# Side-chain replacements in a minibinder against a CarD-like protein

The target was a CarD-like/TRCF RNAP-interacting domain-containing protein from Bacillota, possibly a single domain of it: MYQVGELVVYGMHGVCRVVSEEERLVDKKRLNYLALEPLSNGNSRFLVPTQNAAAMAKLQPILSKEELEAMITSENVKTGEWIREENQRKQTYRELIGSGDRKKIMRMVHTLYRHKADQSASGRKIHLCDENFLHDAEKLLIGEISIVLHLEPGQARDYIHKKLKEDA

The starting binder had 86 residues: SEKERLVEEALALVRFLKSELKKKKGKISNREVARLLKKILKKMPELTNGIKVEVEIDPNNPEQLMQTAEFFEAFLRDFLEELRKQ

Modelled complex:
Amino acid sequence: MYQVGELVVYGMHGVCRVVSEEERLVDKKRLNYLALEPLSNGNSRFLVPTQNAAAMAKLQPILSKEELEAMITSENVKTGEWIREENQRKQTYRELIGSGDRKKIMRMVHTLYRHKADQSASGRKIHLCDENFLHDAEKLLIGEISIVLHLEPGQARDYIHKKLKEDA
Amino acid sequence: SEKERLVEEALALVRFLKSELKKKKGKISNREVARLLKKILKKMPELTNGIKVEVEIDPNNPEQLMQTAEFFEAFLRDFLEELRKQ
């Protein structure tokens, strides 16, 4: 069970802080909730019912520094293949972003950087949908990496570029 | 399923509201957009296995209305995809 003040990953919403555990009256019943506030949007909260296992299973712990460094330097993140079929690619990337699977998201980002570089070398730009997927996946990774490595967002972006874009 | 249909309807409404907010003079006012967003917000636990969303909805702040609509769209889309895997 997550504690107040703890950071969690909540699917495509990224890193959230557990800000309280609250009781609410719903249809004359007292239900307990874990209140999550996305770090990217302090104007909103998710209230997740703690007795609903399916809802709680959506929360994932943030990576340790050791897990993050091992994962992002793994050769596995460089093994992604370009999905040529646009509809299949869109579906796959939406699922990955929502999954919270950081290794697969890193692999997706590396694949997109490679594709973008290949297109640029031929004087072409990647599709707008792929730019949007790259931006969304980068934003999720920047959010978590900033916290785990104690970096400013710009430094986290540079770290991601070094590890996933420059094949360092 | 009936829940899948309800989520699809809510998602379609959110997308319509986003489209209206992008227009300088849409068919409905920002006050009506805010009202409909509040209606969706009230239904969120029914649509999403009891998850509640708390967010400020200010009819006088169209940028905030858009951010809220984008937040709802992302959340409902994610839940719809979970329903379809079952």

The site centred on a target strand running through S44, R45, F46 and L47. The binder's strand paired with it, with K52 and E54 hydrogen-bonding to the backbone of target L47 and R45, respectively. Binder helix 3 lay over target M12, H13 and F46 and reached target K58, while the loop before the binder's strand met target N52 and A55.

All structures and binding outcomes here came from computational prediction, and none was measured. Each mutant was made from, and compared with, the parent sequence, meaning the best design up to that point.

## E54R, E56D and F75Y

Together, E54R, E56D and F75Y caused a large decrease in predicted binding. No reliable complex emerged. In the parent, E54 formed a salt bridge with target R24, loop residue E56 grazed target N43, and F75 rested on target H13 and F46. An arginine facing R24 or a hydroxyl crowding the aromatic patch could each have been costly, but neither was tested alone.

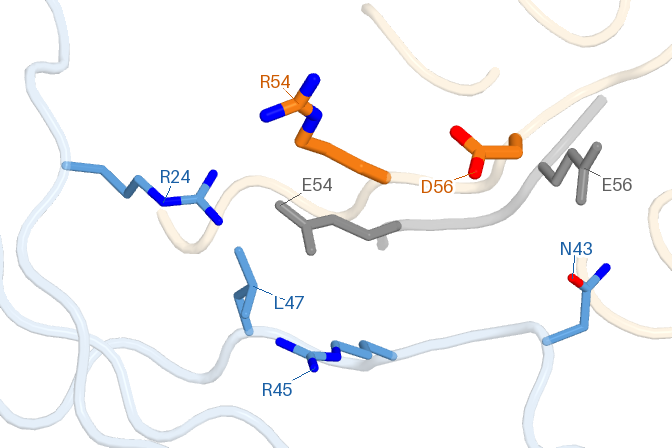
E54R and E56D, laid onto the parent's pose near target R24, N43, R45 and L47, with old side chains gray, new ones orange and target residues blue. Each close-up shows one of several predicted models, with close polar atoms joined by dashes; the text follows the consensus of the predictions, so the two can differ.

## G50R

The modelled interaction suffered badly with G50R. This loop glycine had lain just within reach of target Y33, L47 and P49, and the mutant had no dependable placement. The loop may have needed glycine's flexibility or lacked room for arginine.

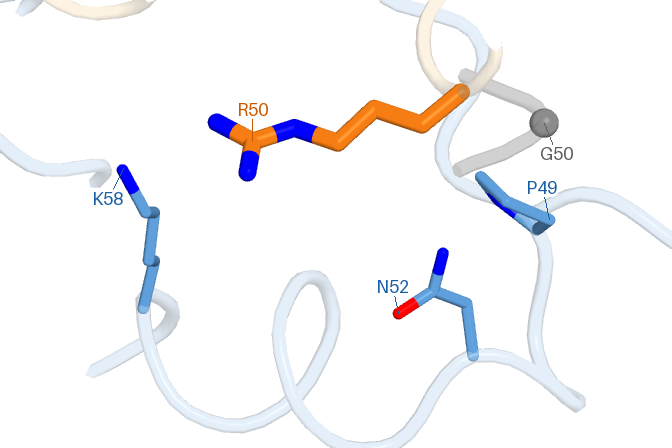
G50R with target P49, N52 and K58.

## K85H

The K85H mutant matched the parent in predicted binding. At the end of helix 3, lysine had made no lasting contact, whereas histidine leaned on target E95. This peripheral contact brought no evident benefit, and K85 stayed.

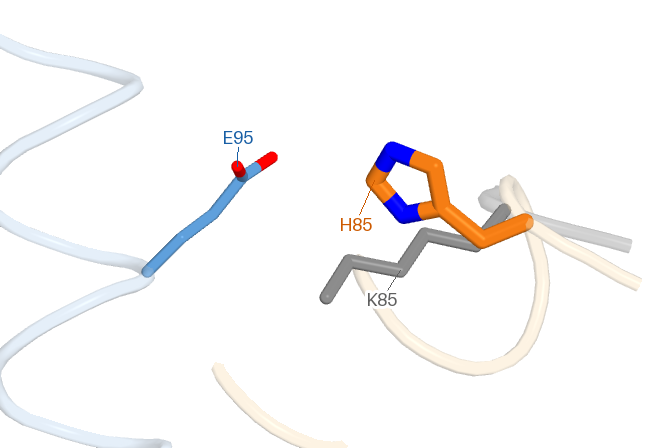
K85H with target E95.

## A74F

A74F was a step back in computed binding. The helix 3 alanine had fitted against target M12, and with phenylalanine the binder could not be placed confidently. The ring was probably too bulky for that space.

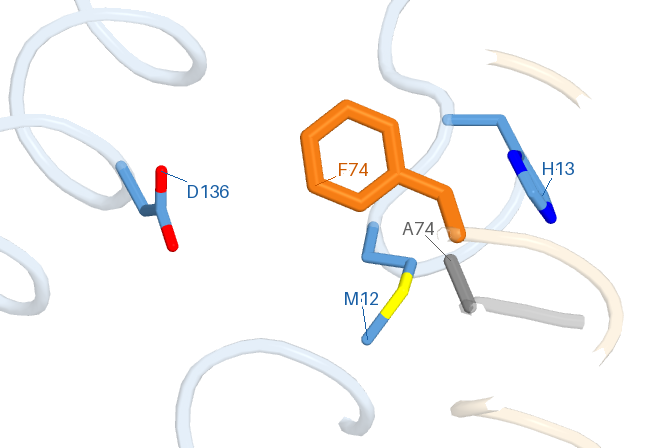
A74F with target M12, H13 and D136.

## R35E, I51V and V55Q

Combining R35E, I51V and V55Q increased predicted binding, and all three were carried forward. On the strand, Q55 turned a packing contact with target S44 into a hydrogen bond, a plausible match for a polar partner. In the loop, V51 only brushed target A55, where isoleucine had packed, while binder N49 now settled against it. Position 35, in helix 2, had no steady contact either way. No single replacement could be credited.

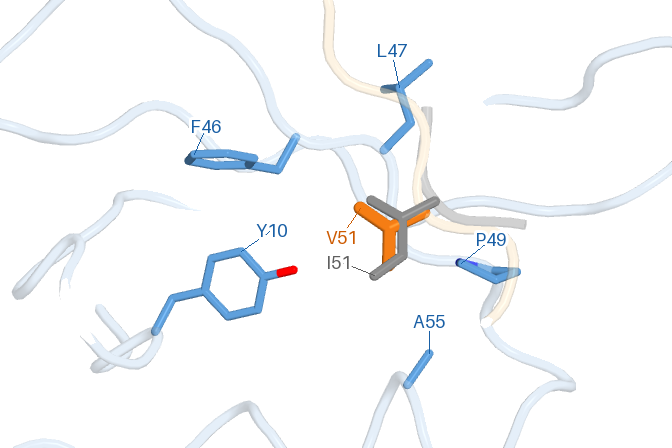
I51V with target Y10, F46, L47, P49 and A55.

## V51Y, E54M and Q55E

The modelled interaction deteriorated sharply with V51Y, E54M and Q55E. No trustworthy pose remained. Tyrosine added bulk where valine had skirted target Y10, L47, P49 and A55, methionine could not keep the salt bridge to target R24, and glutamate put a charge on the hydrogen-bond partner of target S44. Their effects could not be separated.

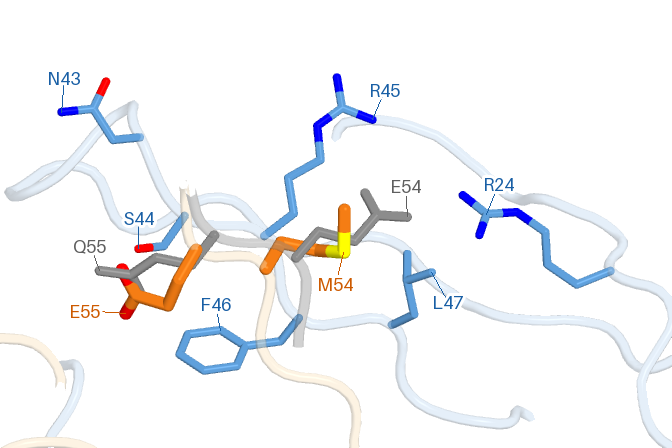
E54M and Q55E, laid onto the parent's pose near target R24, S44, R45 and L47.

## K52L, E56Q and E82N

The K52L, E56Q and E82N mutant underperformed the parent in predicted binding. Leucine kept the strand pairing and the packing on target Y33 and L47, while removing a positive charge near target R24. Q56 still only grazed target N43. On helix 3, however, N82 gave up a salt bridge to target K58. That loss may have mattered, even though binder K85 gained a bridge to target E95.

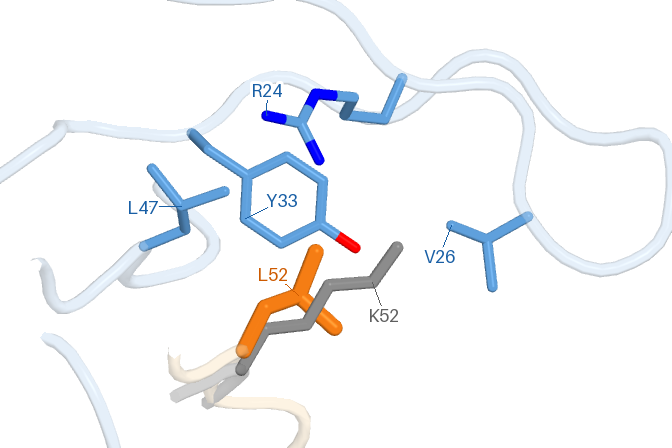
K52L with target R24, V26, Y33 and L47.

## F71T

F71T was a large improvement in computed binding and joined the parent sequence. In the parent, this helix 3 phenylalanine had pressed on target H13 and F46, whereas threonine touched only F46. Binder R77 also no longer sat close to the like-charged target R94. The smaller residue may have let the helix seat better, though the contacts alone did not explain so large a gain.

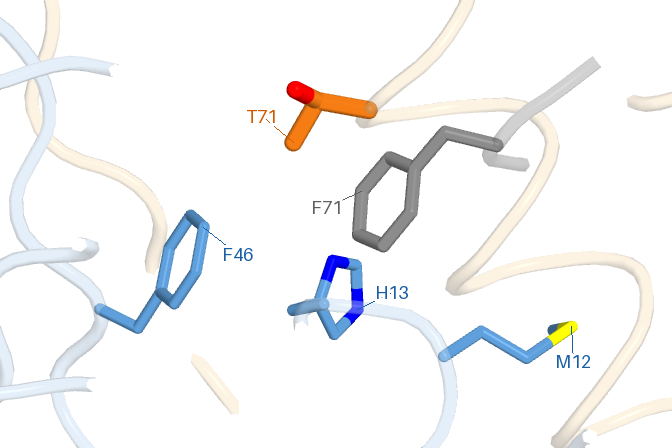
F71T with target M12, H13 and F46.

## K52I

Predicted binding increased with K52I, which was kept. Isoleucine preserved the backbone hydrogen bonding to target L47 and the packing on target Y33 and L47, without lysine's charge beside target R24. Relief of repulsion was a likely reason. Leucine had offered the same relief, so its mutant probably lost through the accompanying replacements, or because leucine suits a strand less well than β-branched isoleucine.

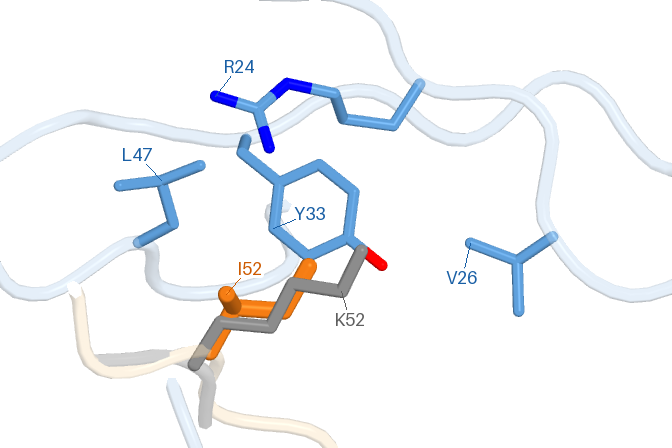
K52I with target R24, V26, Y33 and L47.

## D78M, E81Y and K85H

The modelled interaction suffered with D78M, E81Y and K85H, all on helix 3. M78 traded the salt bridge to target K58 for packing on target Y10, G11, K58 and G98. Y81 removed a like charge near target E95 and lay against E95 and S99, while H85 scarcely reached E95. The broader packing apparently did not make up for the lost charge pair.

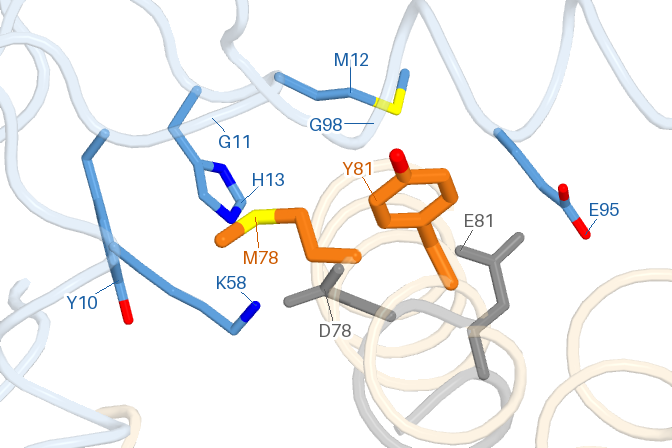
D78M and E81Y with target Y10, M12, K58, E95 and G98.

## E56I, F75T and E81Y

The E56I, F75T and E81Y mutant fell short of the parent in predicted binding. F75 had covered target Y10, H13 and F46, whereas threonine offered just a hydrogen bond to H13. I56 remained marginal at target N43, and Y81 again lay on target E95. Losing the ring was a plausible cause, although it was not isolated.

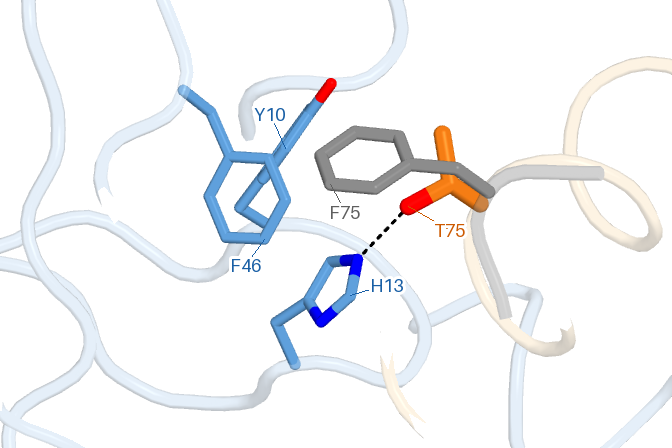
F75T with target Y10, H13 and F46.

## Q67K

Q67K brought no real change in computed binding, and Q67 stayed. On helix 3, glutamine had packed against and hydrogen-bonded to target N41, while lysine made no lasting contact. That interaction therefore seemed dispensable.

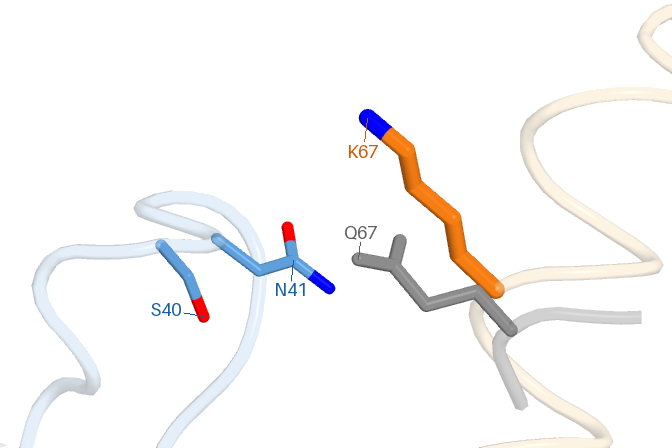
Q67K with target S40 and N41.

## R77M, D78M and E81Y

Predicted binding decreased with R77M, D78M and E81Y. R77 had only brushed target M12, whereas methionine packed on target M12 and R94. M78 lay against target Y10, G11 and K58, again without the salt bridge, and Y81 met target R94 and E95. Elsewhere, binder R15 approached the like-charged target R94, and binder N49 left target A55. Every mutant containing E81Y had lost ground, so D78M could not take the blame alone.

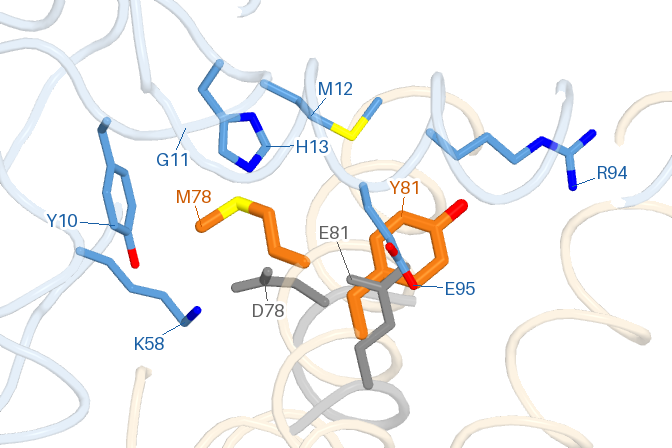
D78M and E81Y with target Y10, G11, K58, R94 and E95.

## K27E

The modelled interaction was essentially unaffected by K27E, which was not adopted. Neither side chain at this loop position made steady contact with the target, consistent with the charge reversal mattering little.

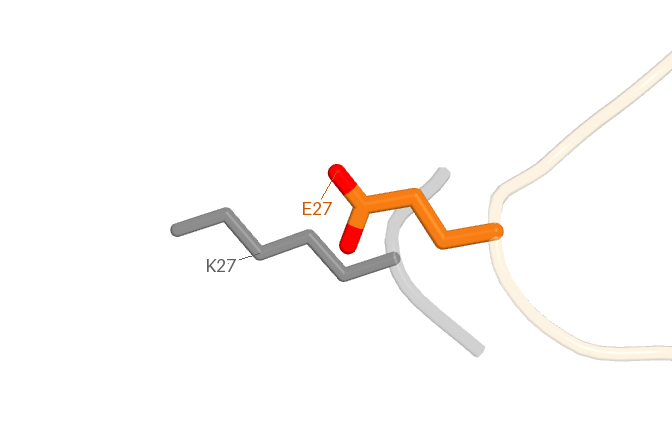
K27E, with no target residue close enough to draw.

## E54Q

The E54Q mutant paralleled the parent in predicted binding, and E54 stayed. Glutamine lost the salt bridges to target R24 and R45, but also shed the like charge near target E22. It kept the backbone bond to R45 and packed on R45 and target L47. The electrostatic changes may have cancelled, which suggested that lost salt bridges alone did not explain the earlier mutants containing E54R or E54M.

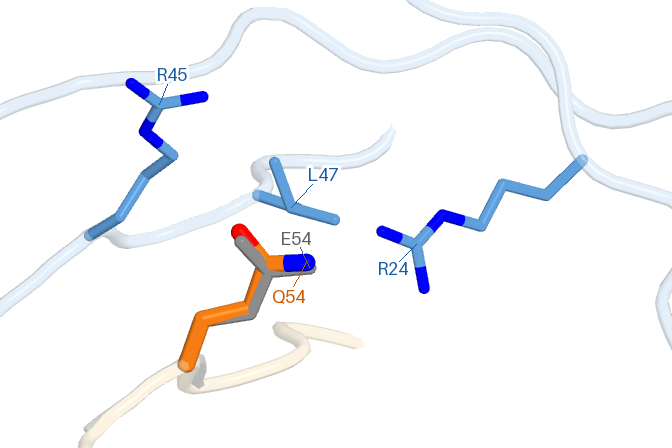
E54Q with target R24, R45 and L47.

## L6E, F75V and E82D

L6E, F75V and E82D together were a regression in computed binding. Position 6, in helix 1, stayed clear of the target, and D82 preserved the salt bridge to target K58. V75 still reached target F46 but lost Y10 and H13. This again pointed to the missing ring, although a charge at position 6 could also have disturbed the binder's fold.

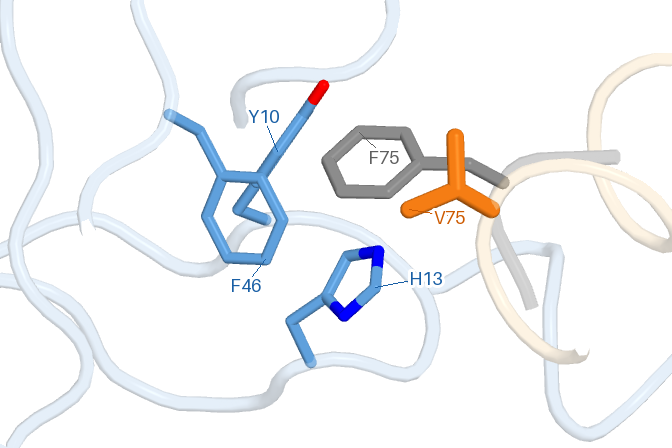
F75V with target Y10, H13 and F46.

## N49A

N49A left predicted binding about the same and was not kept. Alanine lost the packing on target A55 but retained the hydrogen bond to target N52. That bond used the binder's loop backbone, which probably explained the tolerance.

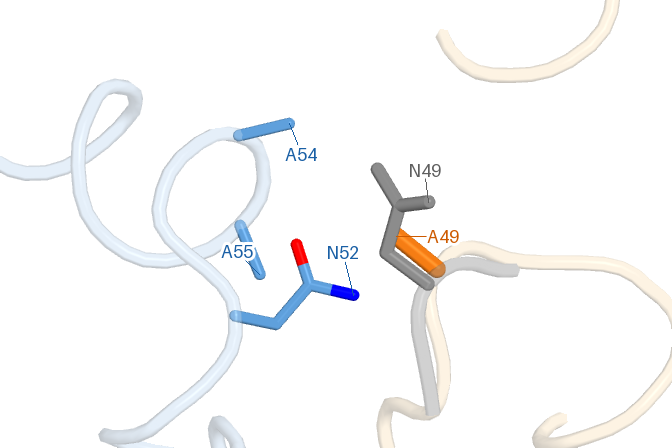
N49A with target N52, A54 and A55.

## The resulting design

The best design carried R35E, I51V, K52I, V55Q and F71T: SEKERLVEEALALVRFLKSELKKKKGKISNREVAELLKKILKKMPELTNGVIVEQEIDPNNPEQLMQTAETFEAFLRDFLEELRKQ

Its predicted binding was far better than that of the starting binder, and its interface was modelled with confidence.

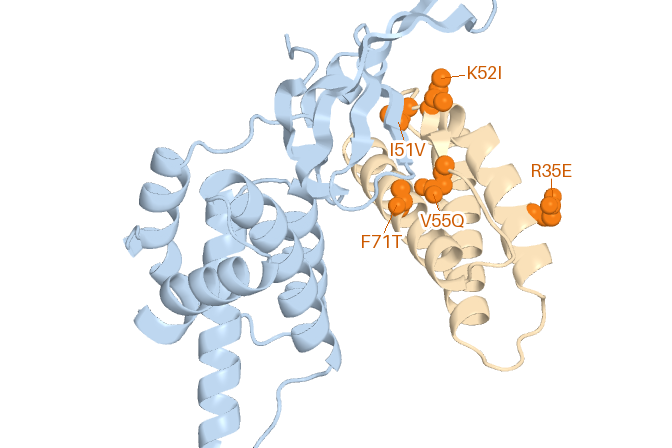
The final complex, with the target pale blue, the binder pale orange and the side chains changed from the start as orange spheres.

## What the predictions favored

The favored interface was a binder strand paired with target R45 and L47, beside a helix covering target Y10, M12, H13 and F46. On the strand, the predictions favored hydrophobic isoleucine over lysine at 52, with V53 resting on target F46 and either glutamate or glutamine at 54. Glutamine at 55, hydrogen-bonded to target S44, had support only as part of a combination.

On the helix, they favored small residues at 71 and 74, with threonine at 71 giving the largest predicted gain. Phenylalanine at 75 and acidic residues at 78 and 82, facing target K58, also looked worth keeping, though that evidence came from combined replacements. Binder positions 27, 49, 67 and 85 tolerated the changes tried.

The predictions argued against arginine at G50, a bulky ring at 71 or 74, and positive charge near target R24. Extra hydrophobic packing from positions 77, 78 and 81 brought no predicted benefit in any combination tried.